Side-chain replacements in a minibinder against a Thalassobacillus sigma factor

The target is a sigma-70 family RNA polymerase sigma factor from Thalassobacillus.

Target sequence: MSITFEARLRQYKLMLNKFISKYPLLEKEDLYQEGLIVLYECMQNHNESLSSFTTYYYMKLNYHFLDLHRQNQKQIRLTKKLRIQSSVSVPLPSFDRFLMDDILQLLTPKQAKWFHYHILENRSYPEIATLENTTIDAIKGWAREAKKKIAVLLRTYEK

Starting binder sequence: SLEALLRELVRQVAIHERLSDLSPDMREMVADFISDSQAVIAEYERARASGDFPPDLRAKLELQISFNDDLRDFIEEDANQ

Predicted complex (target, then binder):
């Protein structure tokens, strides 16, 4: 990987902030965390032969944030309490070290499985649930907690 | 219509091709927009020639047009920094 996560984040921060501003009813910190995860995911999965990284990241942000918006509208109608989420201990990232290794050290075994299957291997949640003989809801839970931990780490590359 | 979306995207590409004085990061982003938009335009022209329009072509055109709307804001914000 010739381009670091820090360099990509600096390059695309205006785009990410624009998408966050499109959804003022959603929590800005949550959207920023999601945008960092999407950026990292794009860096792992981008196929240069299909599009530039810019268009790829724009498309993934657009789709993901629209999906979050739709979920939030559904959630608002059903329930809207219970906001106590995880507290996260953030290790300081190693200078010029293996970001993936730092991520994996933060994750429980189940969260690491989600990261490997979904982020690194680009598998869908139904497929992961089948592979792990569990439910899609369980995978979503692993993903939610893993994303919080990863976003805290990725945020330390913000400059 | 697809033809209206195509004409709009062609117009947007022409506008961006004439931009100058962009920061290095913004130049890369604009170049990526132009390159990918030209690829979608070429895909449309091939579909028109063959008569076989891929089902996702409208979505691709709409994505690039949406990106252009946002890109104009990014350029203005970057220039004011």

The structures and binding effects described here may be plausible, but all are computed rather than measured.

The first variant makes the replacement F67L in binder helix 3, and predicted affinity decreases sharply. Binder Phe67 rests against target Met15, Thr54 and Tyr58, whereas the leucine variant cannot be placed reliably on the target. With the starting residues around it, the smaller side chain may leave too much of this patch uncovered. The starting design remains the running best.

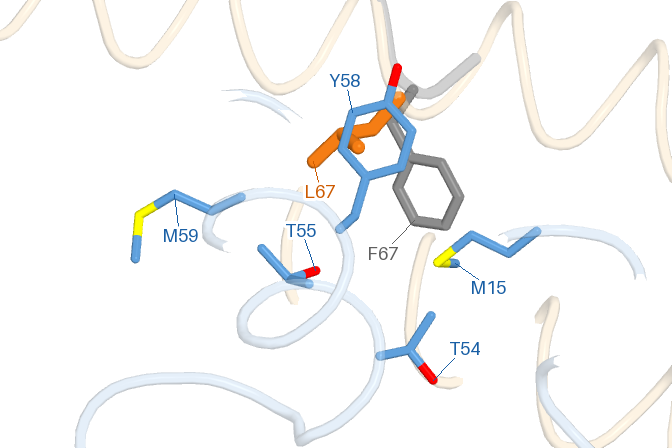
F67L overlaid on the earlier pose near target Met15, Thr54 and Tyr58, with the old side chain gray, the new one orange and target residues blue. The close-ups each come from a single predicted structure, whose polar contacts are dashed; the discussion ignores those that don't recur across predictions.

L63K, one turn earlier on the same helix, is strongly disfavored by the calculation. Binder Leu63 lies against target Tyr58 and Met59, and with lysine no dependable complex emerges. A likely reason is that a charged group is costly to bury against an aromatic ring and a methionine.

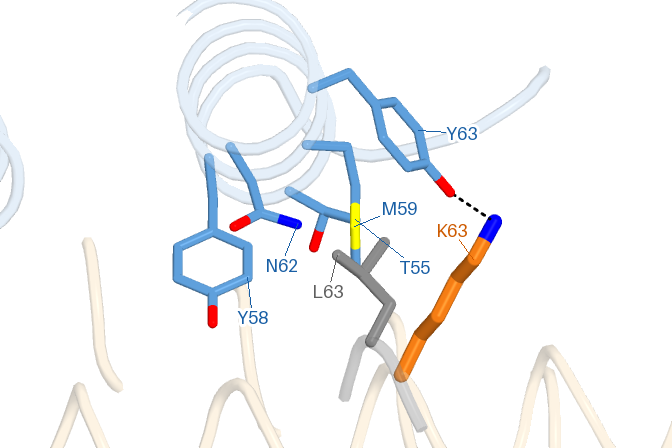
L63K beside target Thr55, Tyr58, Met59 and Asn62.

M29A, in binder helix 2, ranks far lower than the running best. The methionine reaches target Tyr12, Met15 and Thr54. The alanine variant's binding mode is uncertain, but a lone methyl group is presumably too short to fill the space among these residues.

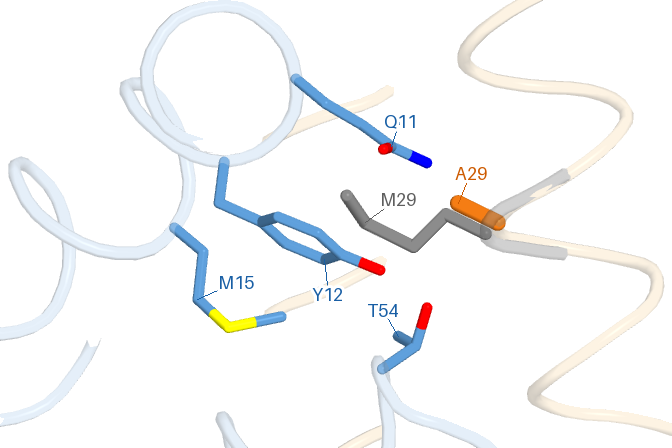
M29A overlaid on the earlier pose, with target Gln11, Tyr12, Met15 and Thr54.

With L63S, predicted binding is reduced. Serine is small and polar, a poor substitute for leucine against target Tyr58 and Met59, and again there is no trustworthy arrangement to inspect. Since a neutral residue also does worse here, lost hydrophobic contact probably matters as well as any penalty for charge.

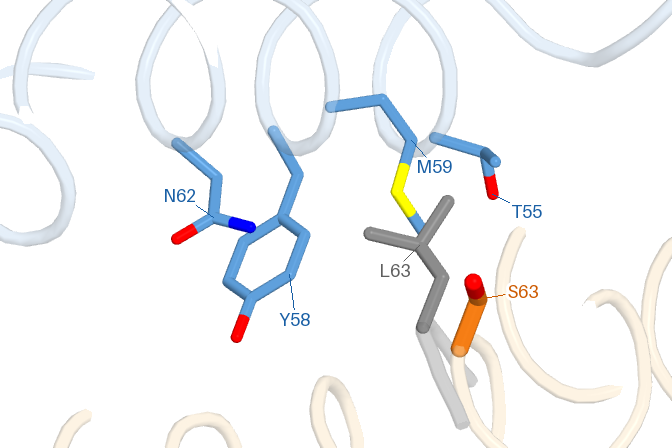
L63S with target Thr55, Tyr58, Met59 and Asn62.

F74Y, in binder helix 3, is computed to be favorable. Tyrosine keeps the phenylalanine's contacts with target Met15 and Lys18, and its hydroxyl makes no evident hydrogen bond to the target. The changes are nearby: binder Glu77 now touches target Leu14 and forms a salt bridge with Lys18, while binder Asp70 and Asp73 lose contact with that lysine. This exchange of partners may account for the gain. The variant becomes the running best.

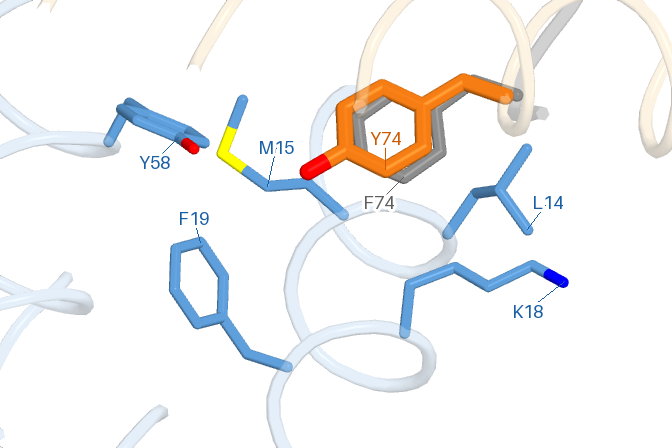
F74Y among target Leu14, Met15, Lys18 and Phe19.

On that background, D36N in helix 2 brings a large decrease in predicted affinity. Binder Asp36 sits against target Ser51, Ser52 and Thr55, hydrogen bonding to the Ser52 backbone and to the Ser52 and Thr55 side chains. With asparagine, the binder's placement becomes doubtful. The two residues are almost the same size, which suggests that this cluster of donors needs a charged carboxylate with both oxygens available as acceptors.

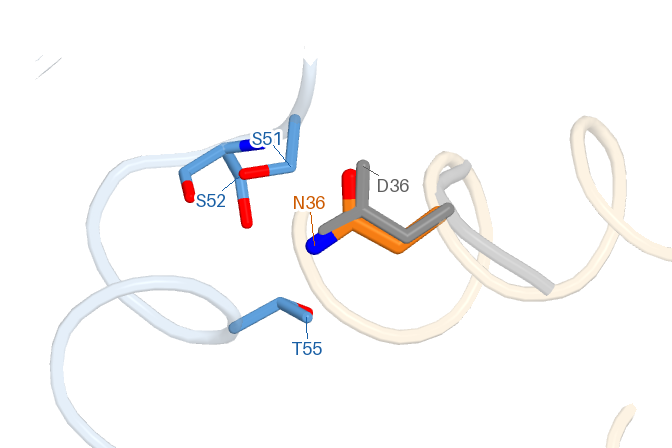
D36N overlaid on the earlier pose, with target Ser51, Ser52 and Thr55.

The next variant combines R18S+F67L+Y74M, and predicted binding is greatly improved. Binder position 18, in helix 1, has no persistent target contact before or after. Leu67 keeps target Thr54 and Tyr58 but gives up Met15, while Met74 lies against target Leu14 and Met15 instead of Met15 and Lys18. Binder Gln64 gains a hydrogen bond to target Thr55, and binder Ser66 and Asp70 settle against target Tyr58 and Lys18, respectively. Binder Met29 loses target Met15, and binder Glu77 loses its salt bridge.

A flexible methionine may suit the nonpolar patch, but no single replacement can take the credit. F67L alone is strongly disfavored in the starting design, so its company evidently matters. All three replacements are carried forward.

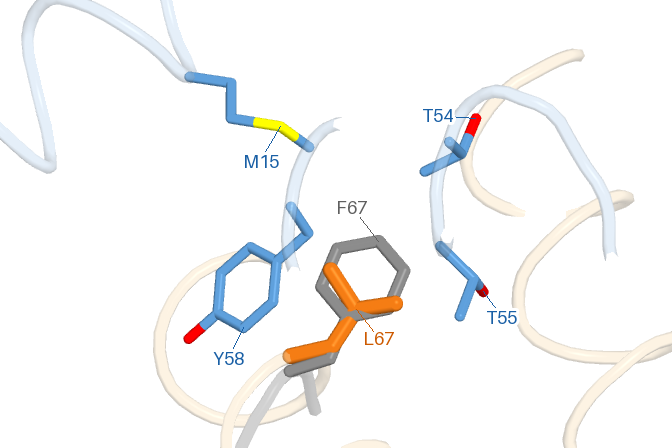
F67L, from the combined variant, with target Met15, Thr54, Thr55 and Tyr58.

Restoring the ring with L67F leaves predicted binding essentially unchanged. Phenylalanine regains target Met15 and adds a backbone hydrogen bond to target Tyr58, while the bond from binder Gln64 to target Thr55 disappears. Either residue serves in this background, which suggests that the previous gain owes more to the other two replacements. The running best keeps Leu67.

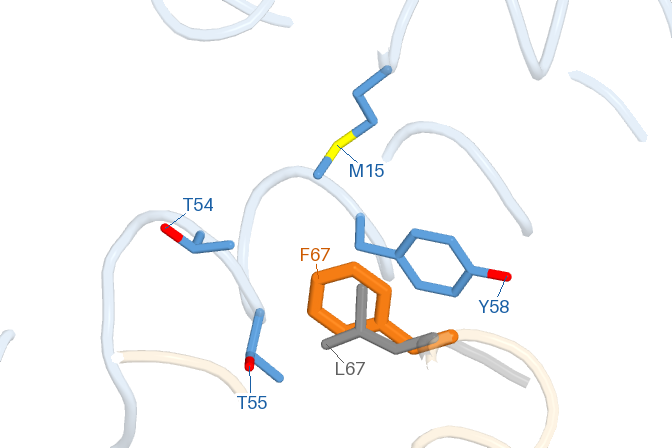
L67F facing target Met15, Thr54, Thr55 and Tyr58.

D32G+S37A+L67M ranks lower. Binder Asp32, in helix 2, lies against target Ser52 and Thr54 and hydrogen bonds to the latter, whereas glycine offers only a backbone hydrogen bond to Ser52. Binder position 37 has no lasting target contact either way. Met67 adds contact with target Thr55, but binder Gln64 loses its bond to that residue and binder Ser66 no longer rests on target Tyr58. Losing the carboxylate and putting glycine in a helix are plausible costs, though neither is tested separately.

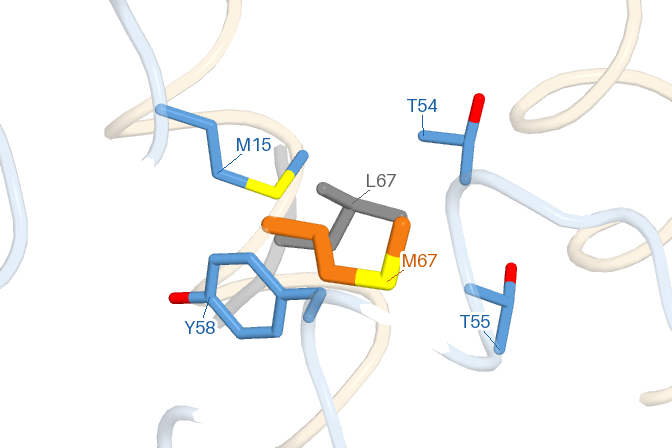
L67M, from the combined variant, with target Met15, Thr54, Thr55 and Tyr58.

Q64M, in helix 3, is computed to be unfavorable. The glutamine hydrogen bonds to target Thr55, which methionine only grazes, and binder Leu67 shifts from target Thr54 to Thr55. A polar side chain seems to fit better here, although the hydrogen bond is unlikely to be the whole explanation, since L67F loses it without penalty.

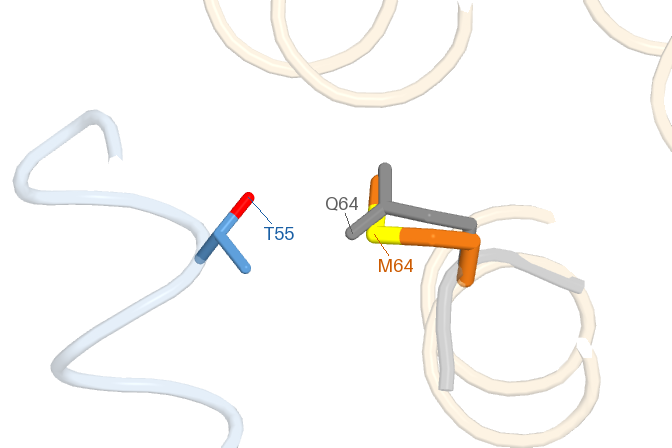
Q64M next to target Thr55.

For D32T+L63Y+M74F, predicted affinity decreases steeply. The replacements alter three contact sites at once: binder Asp32 at target Ser52 and Thr54, binder Leu63 at target Tyr58 and Met59, and binder Met74 at target Leu14 and Met15. The calculation finds no convincing complex. A missing carboxylate or crowding by the new rings could be responsible, but their effects cannot be separated.

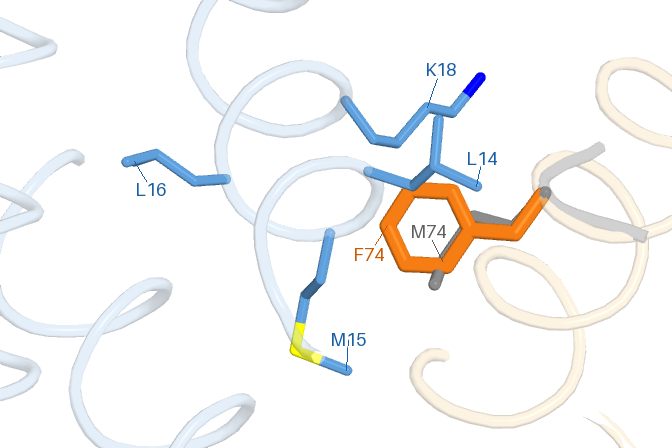
M74F, from the combined variant, overlaid on the earlier pose near target Leu14, Met15 and Lys18.

D78S, near the end of helix 3, is disfavored by the calculation. Binder Asp78 leans on target Leu14, while serine scarcely reaches it, and binder Glu77 loses its contact with Leu14 too. No salt bridge to the target is involved, so side-chain reach may be what counts.

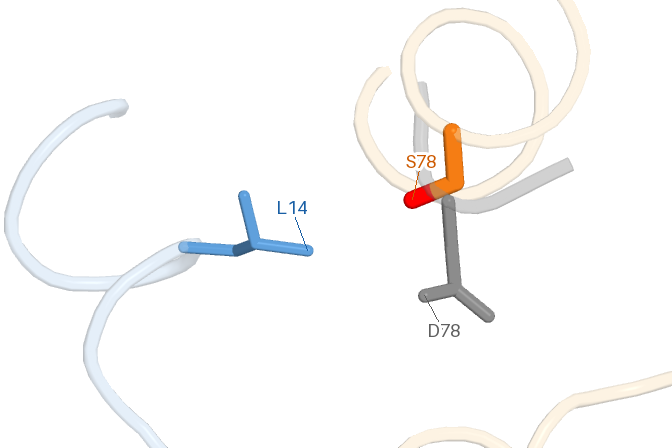
D78S beside target Leu14.

With N68A, also in helix 3, predicted affinity increases. Neither residue contacts the target consistently. Elsewhere, binder Met29 gains target Gln11, binder Gln64 loses its bond to target Thr55, and binder Glu77 leaves target Leu14. These contacts do not explain the result; alanine's greater preference for helices may stabilize the binder itself. This variant becomes the running best.

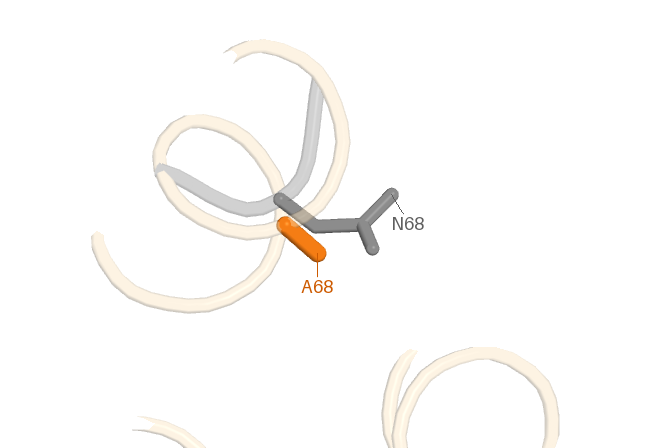
N68A with the old binder overlaid on the new pose and no target residue near enough to draw.

D36L is computed to be highly unfavorable. Leucine's side chain cannot reproduce the aspartate's hydrogen bonds to target Ser52 and Thr55, and the variant has no well-defined position on the target. Together with D36N, this points to a specific need for the carboxylate.

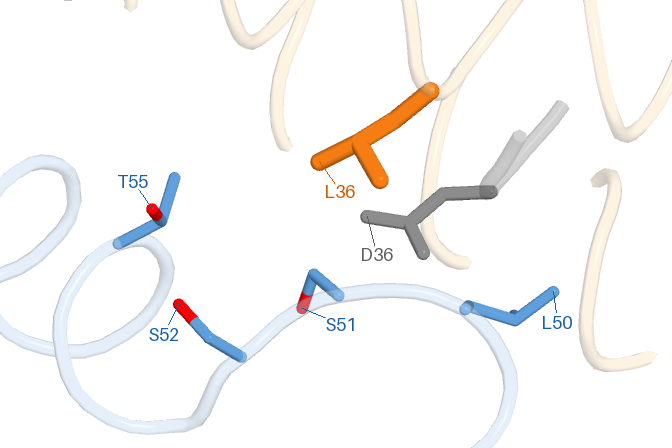
D36L with target Leu50, Ser51, Ser52 and Thr55.

D25Y, early in helix 2, ranks about level with the running best. Tyrosine keeps the aspartate's contact with target Gln11 and also lies along target Arg10, hydrogen bonding to it. The added contacts bring no clear benefit, perhaps because they replace equally good interactions with water. Asp25 stays.

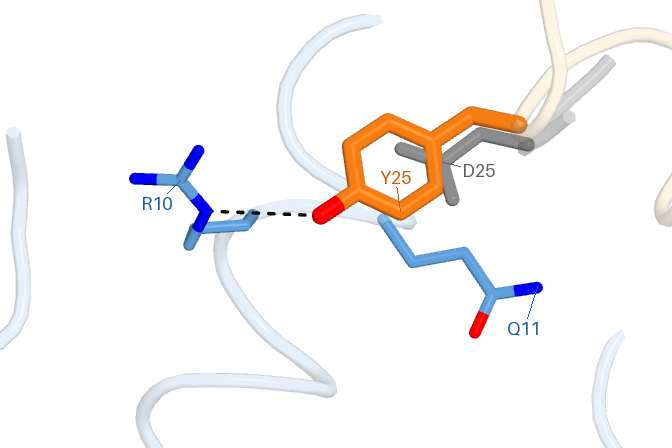
D25Y near target Arg10 and Gln11.

Predicted binding is about the same with M29I. Isoleucine retains target Gln11 and Tyr12 but loses Thr54, while binder Gln64 recovers its bond to target Thr55 and binder Glu77 returns to target Leu14. Set beside M29A, this suggests that the position needs hydrophobic bulk more than methionine specifically. The replacement is not carried forward.

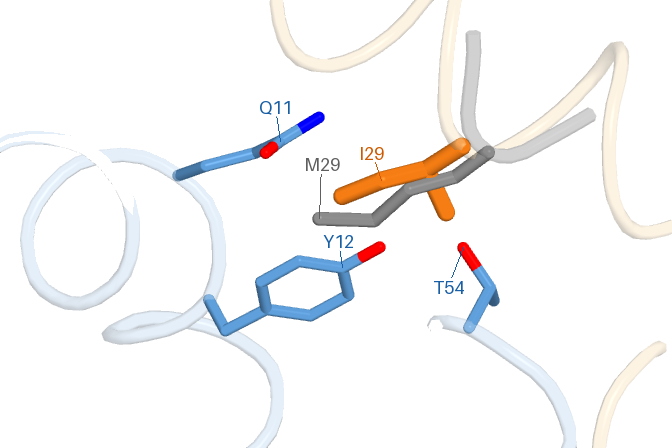
M29I with target Gln11, Tyr12 and Thr54.

E76D, in helix 3, is computed to be roughly neutral. Binder Glu76 only brushes target Arg144, and the shorter aspartate holds no regular contact with the target. That marginal interaction appears to contribute little, and the running best stands.

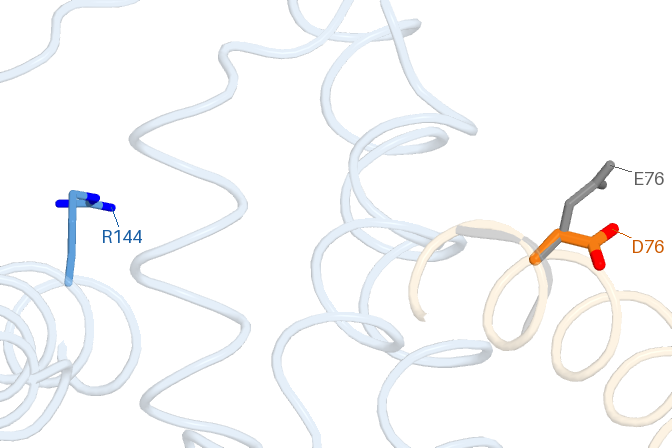
E76D near target Arg144.

The best design overall carries R18S+F67L+N68A+F74M relative to the start. It ranks far higher than the starting design, and its interface is predicted with confidence.

Final binder sequence: SLEALLRELVRQVAIHESLSDLSPDMREMVADFISDSQAVIAEYERARASGDFPPDLRAKLELQISLADDLRDMIEEDANQ

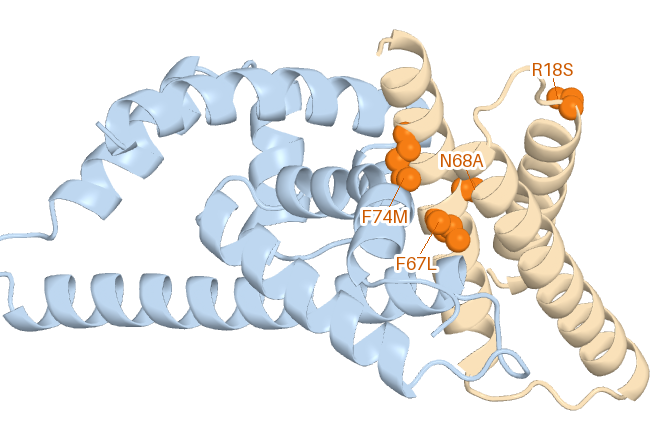
The whole final complex, with the target pale blue, the binder pale orange and side chains that differ from the start as orange spheres.

The predictions favor a binder that meets this target with carboxylates and hydrophobic side chains on two helices. On helix 2, the clearest preference is for Asp36, hydrogen bonded to target Ser52 and Thr55. Asp32 against target Thr54 also looks worth keeping, though it is only replaced in combinations. Position 29 needs a sizable nonpolar residue, such as methionine or isoleucine, against target Gln11 and Tyr12.

On helix 3, the predictions favor Leu63 against target Tyr58 and Met59, leucine or phenylalanine at 67 in the final background, and the combination that puts Met74 against target Leu14 and Met15. Glutamine at 64, alanine at 68 and aspartate at 78 each rank above the alternative tried. Binder Asp69, Asp70 and Asp73 form modelled salt bridges with target Lys140, Lys22 and Lys18, respectively, but their importance is untested. The changes to avoid, by these calculations, are removing the carboxylate at binder position 36, shrinking 29 to alanine, making 63 polar or charged, and putting leucine at 67 in the otherwise unchanged starting design.